# Nanobody substitutions against a Polycladomyces FeS cluster biogenesis domain-containing protein

Target sequence: MLELTRSAACQLHALLQEQGLNPQEVYLRFTHSGVACGGRFGFQVETSPQKKDQVIEREGLRFLVGETDRLLFREAHIDFSPSLLRGGFHIRTRGGFFGDTSSRQLFG

Starting nanobody, numbered sequentially along the chain: QVQLQESGGGLVQPGGSLRLSCAASGRTDNTINSSWFRQAPGKEREFVATAFSYDGRTFYADSVQGRFTVSRDNAKNTVYLQMNSLKPEDTAVYYCAILVRTSPPRGRNYWGQGTQVTVSS

All structures were generated by modelling, and their binding effects were predicted rather than measured.

## L99G/G107M

In the nanobody's CDR3, L99 rested against target G20, and G107 formed a backbone hydrogen bond with the same residue. The mutant was predicted to leave binding essentially unchanged, so the starting design remained the parent sequence. G99 only grazed target Q17, while M107 kept the backbone bond and lay across Q17, G20, L21 and N22. The methionine may have compensated for the missing leucine.

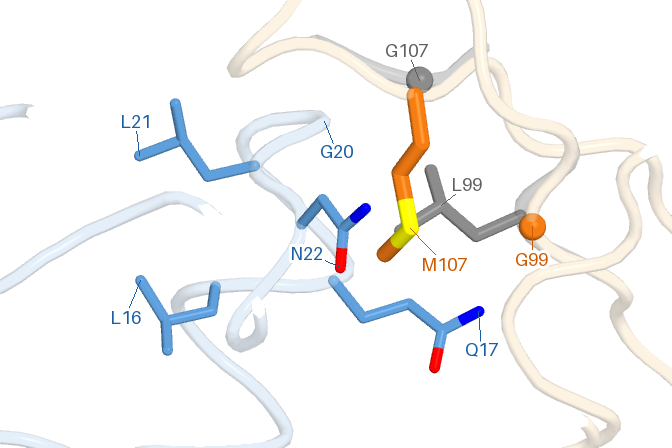
L99G/G107M beside target Q17, G20, L21 and N22, with old side chains in gray, new ones in orange and target residues in blue. In every panel, a dashed line is a polar contact in that particular model; the text follows the consensus of the predictions, so the two can differ.

## F52L

F52 in CDR2 contacted target H13 and P23. The substitution was predicted to boost binding and entered the parent sequence. L52 retained only H13, but nanobody R57 now reached target E59, and nanobody F59 reached helical A9 and C10. Framework F37 and Q65 lost their contacts. The smaller side chain may have let CDR2 settle closer to the helix.

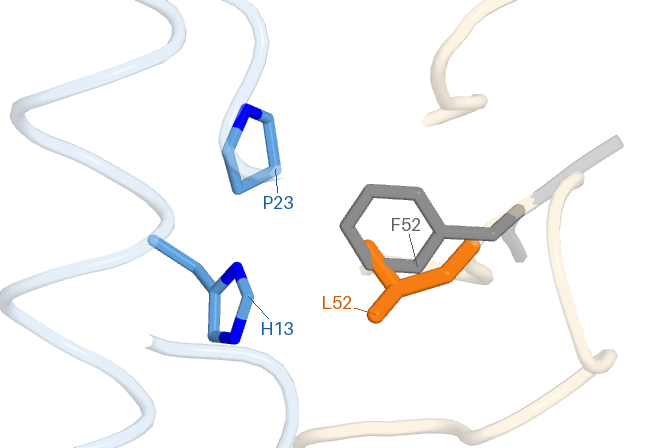
F52L with target H13 and P23.

## A97T

A97, at the base of CDR3, made marginal contact with target Q17. Threonine was computed to be unfavorable and was not kept. It added a hydrogen bond to Q17, so the contacts did not explain the decline. Q17 already had polar partners on the nanobody, and another may not have repaid the cost of shielding a hydroxyl from water.

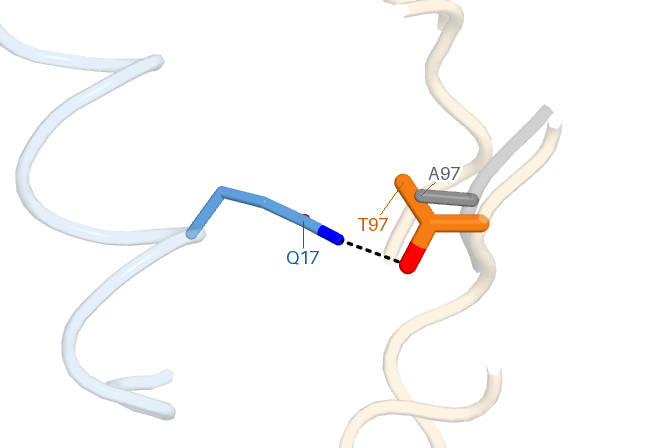
A97T with target Q17.

## Y54W/F59Y

In CDR2, Y54 touched target Q24, and F59 covered target A9, C10, H13 and E59. Together the substitutions were predicted to strengthen binding, and both were carried forward. W54 spread over P23, Q24 and G60, while Y59 kept the ring contacts and hydrogen-bonded to the backbone and side chain of E59. Nanobody I32 gained contact with P23, though N33 lost its bond to Q17. The broader indole, the new hydroxyl or both could have been responsible.

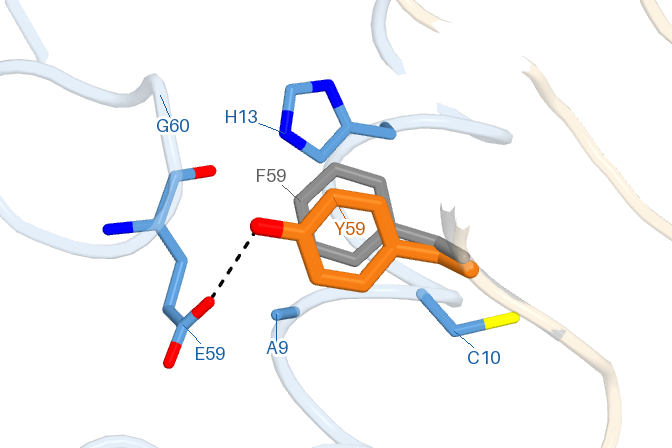
F59Y with target A9, C10, H13 and E59.

## A97V/L99F

In CDR3, A97 skimmed target Q17, and L99 lay against Q17 and G20. This pair was computed to be favorable and joined the parent sequence. V97 remained peripheral, F99 extended to target L21, and nanobody N33 recovered its hydrogen bond to Q17. A flat ring plausibly suited the surface exposed around G20, which has no side chain, although valine's share was not isolated.

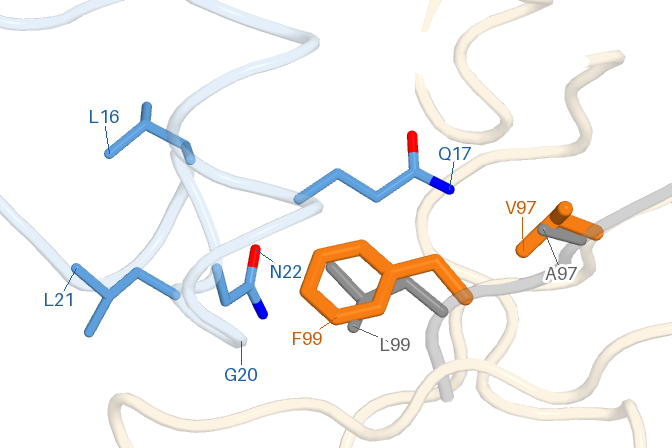
A97V/L99F with target Q17, G20 and L21.

## F99L/G107R

F99 covered target Q17, G20 and L21, and G107 was bonded to the G20 backbone. The mutant was predicted to diminish binding sharply and was discarded. No reliable bound arrangement emerged. Leucine had been accommodated at position 99 earlier, which cast suspicion on the charged arginine. Bulk alone was a less convincing explanation, since M107 had been tolerated, albeit beside G99.

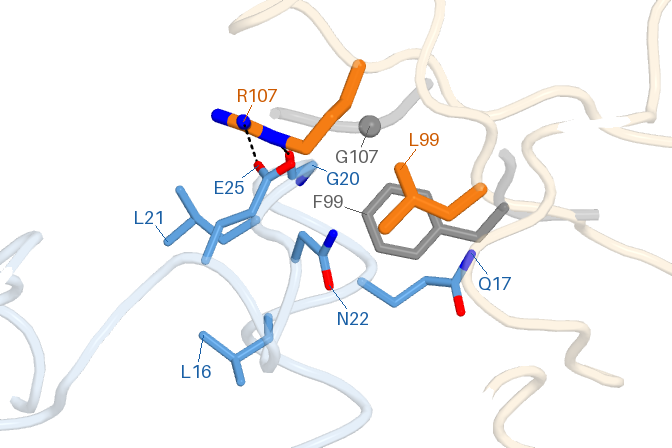
F99L/G107R with target Q17, G20, L21 and N22.

## W54Y/F99N

In the parent sequence, W54 contacted target H13, P23, Q24 and G60, and F99 spanned Q17, G20 and L21. Replacing both was computed to be strongly unfavorable, and neither substitution was retained. The nanobody could not be placed with confidence. Shrinking both aromatic side chains probably removed too much contact surface.

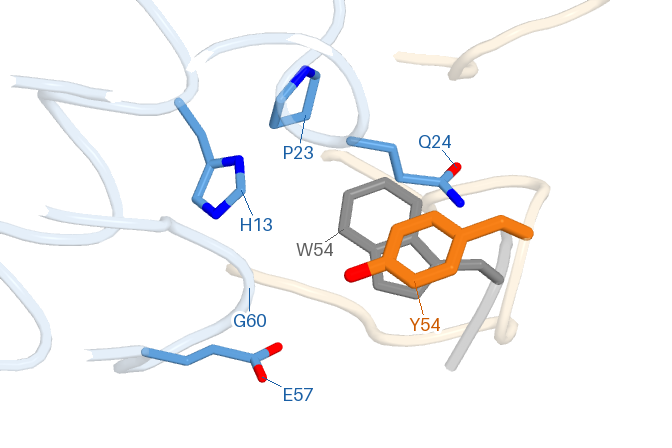
W54Y with target H13, P23, Q24 and G60.

## I32T/Y59F

I32 in CDR1 touched target N22 and P23, while Y59 lay along the helix and hydrogen-bonded to target E59. Binding was predicted to weaken greatly, and the parent sequence stood. T32 only brushed N22 and Q24, F59 lost the hydrogen bonds and its contact with R6, and nanobody W54 lost H13. Reduced nonpolar contact and the missing hydroxyl may both have contributed.

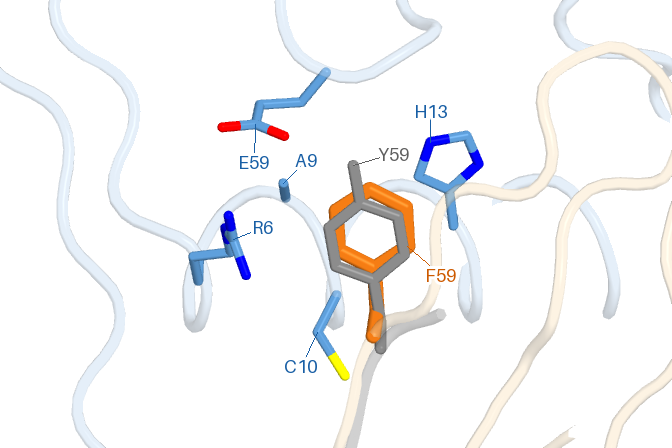
Y59F with target R6, A9, C10, H13 and E59.

## L52M/R101N

L52 sat against target H13, and R101 in CDR3 formed a salt bridge with target E25. The mutant was computed to be highly unfavorable and was dropped. M52 still touched H13, but the short, neutral N101 left E25 and scarcely reached N22. Nanobody R57 also came near the like-charged target R6. Loss of the salt bridge was a likely cause, though methionine could not be excluded.

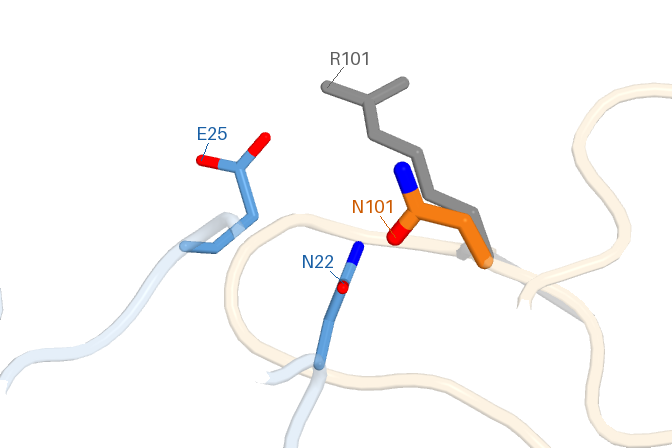
R101N with target N22 and E25.

## W54L/V97T

W54 bridged target H13, P23, Q24 and G60, whereas V97 lightly touched Q17. These substitutions were predicted to diminish binding substantially and were not adopted. L54 reached only Q24, and T97 stayed marginal. In the framework, F47 lost target A14 and D62 lost its bond to S7. Leucine was probably too small to replace the indole, and threonine had already been unfavorable on its own in place of alanine.

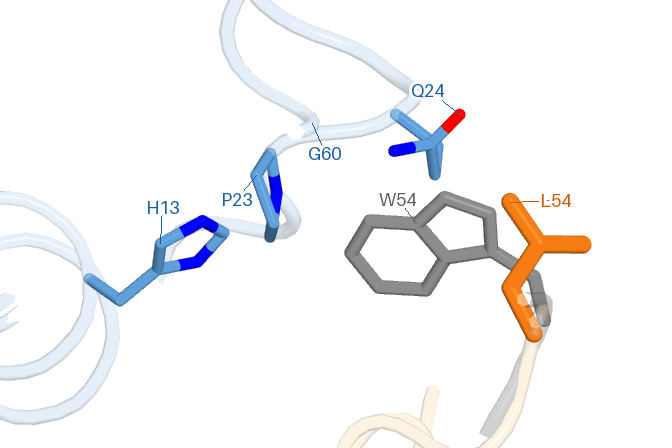
W54L with target H13, P23, Q24 and G60.

## R101L/N109S

In CDR3, R101 paired with target E25, and N109 hydrogen-bonded to the backbone and side chain of Q17. The pair was predicted to weaken binding severely, leaving the parent sequence unchanged. Modelling gave no dependable complex. Leucine cannot form a salt bridge and serine has less reach than asparagine, so both polar anchors may have failed.

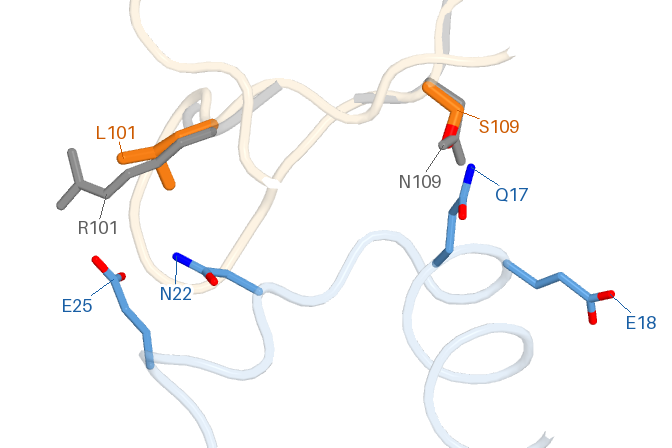
R101L/N109S with target Q17, N22 and E25.

## V97T/P105L

V97 lay at the edge of target Q17. P105 in CDR3 nestled against E25, V26 and T47 and shared a backbone hydrogen bond with N22. The mutant was computed to be markedly unfavorable and was set aside. T97 remained peripheral, and L105 kept the backbone bond but lost V26. Nanobody P104 traded its E25 contact for a bond to N22, and the R101 salt bridge disappeared. Proline's rigidity may have positioned the loop, although T97 could have added to the cost.

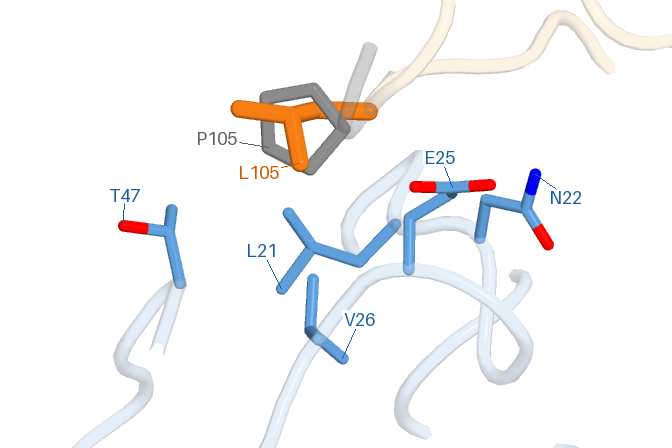
P105L with target N22, E25, V26 and T47.

## Y59F/P105A

Y59 hydrogen-bonded to target E59, and P105 contacted N22, E25, V26 and T47. This combination was predicted to diminish binding and was not kept. F59 preserved the ring contacts without the hydrogen bonds, A105 retained only the backbone bond to N22, and R101 again parted from E25. The decline was milder than with I32T/Y59F, suggesting that I32T had contributed to that larger loss.

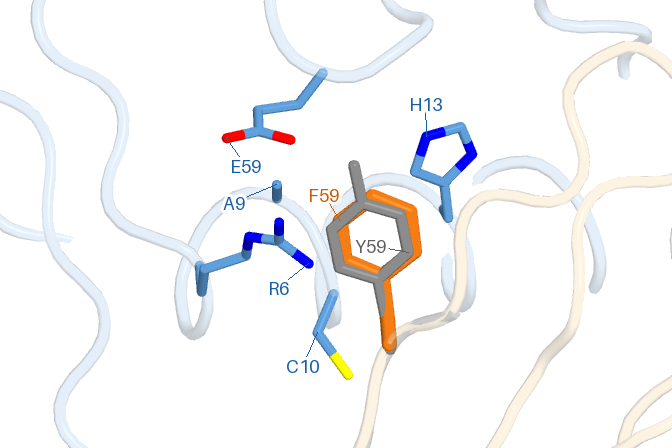
Y59F with target R6, A9, C10, H13 and E59.

## W54L/G107Y

W54 rested on target H13, P23, Q24 and G60, and G107 bonded to the G20 backbone. Binding was predicted to weaken drastically, so the parent sequence was retained. The binding geometry was too uncertain to assign contacts. Leucine probably gave up the indole's coverage again, and tyrosine may have crowded nanobody F99 beside the target loop.

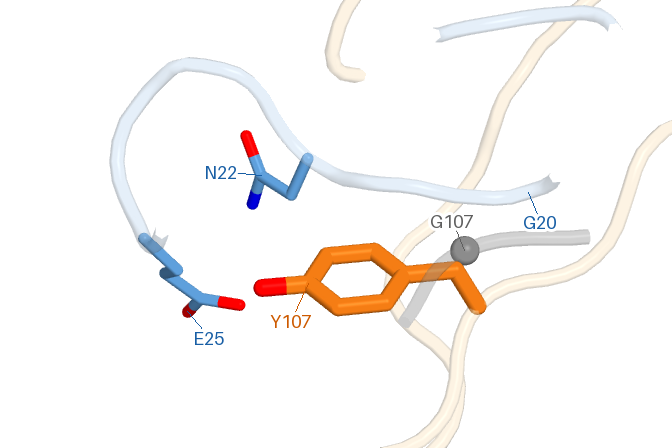
G107Y laid onto the parent's pose, with target G20, N22 and E25.

## F99N/P105V

F99 lay over target Q17, G20 and L21, while P105 fitted against E25, V26 and T47. The substitutions were computed to be very unfavorable and were not carried forward. N99 touched only Q17, and V105 lost T47 while keeping its backbone bond to N22. As with every replacement of P105, the R101 salt bridge vanished, supporting a role for proline in shaping CDR3. The smaller contact area at position 99 may have compounded the loss.

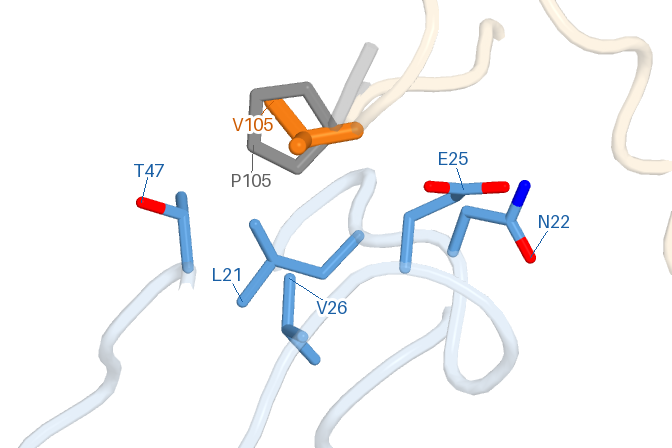
P105V with target N22, E25, V26 and T47.

## F99Y/R101Y

F99 contacted target Q17, G20 and L21, and R101 supplied the countercharge to E25. The mutant was predicted to diminish binding greatly and was discarded. Y99 kept the ring contacts and added hydrogen bonds to the G20 and L21 backbone. Y101 touched N22 and E25 without a salt bridge, and framework F47 and D62 lost contacts. The new bonds apparently could not replace the charge pair, although Y99 might have carried its own cost.

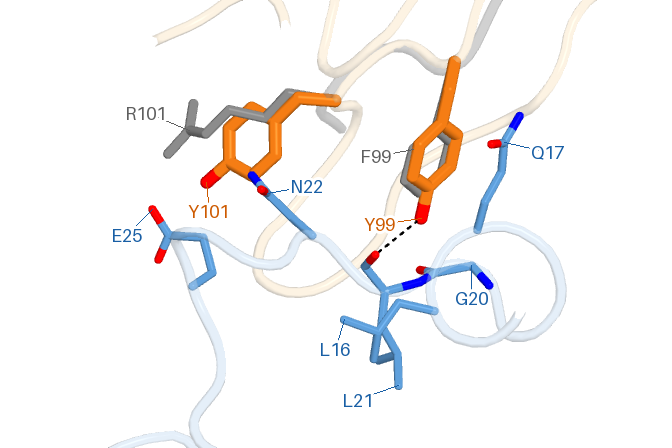
F99Y/R101Y with target Q17, G20, L21, N22 and E25.

## Best design and target preferences

The best design carried F52L/Y54W/F59Y/A97V/L99F. It had a confidently modelled interface and was predicted to bind far more strongly than the starting nanobody.

Final sequence: QVQLQESGGGLVQPGGSLRLSCAASGRTDNTINSSWFRQAPGKEREFVATALSWDGRTYYADSVQGRFTVSRDNAKNTVYLQMNSLKPEDTAVYYCVIFVRTSPPRGRNYWGQGTQVTVSS

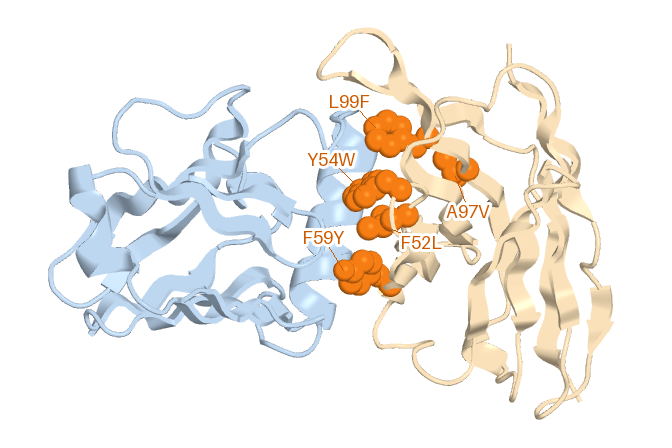
The final complex, with the target in pale blue, the nanobody in pale orange and substituted side chains as orange spheres.

The predictions favored a binder that covered both the target helix around C10, H13 and Q17 and the loop from G20 to V26. In CDR2, they favored leucine over phenylalanine at position 52 beside H13, a broad tryptophan at 54 over P23 and Q24, and a tyrosine at 59 bonding to target E59. In CDR3, they favored a small nonpolar residue at 97, phenylalanine at 99 over G20, arginine at 101 opposite E25, and proline at 105. Nanobody N33, S35 and N109 supplied polar partners for Q17, while I32 and G107 lay against the target loop.

Most of these preferences were inferred from paired substitutions, and only F52L and A97T were tested alone. Within that limit, the predictions favored avoiding threonine at 32 or 97, smaller side chains at 54 or 99, removal of the hydroxyl at 59 or the charge at 101, replacement of P105, and arginine or tyrosine at 107.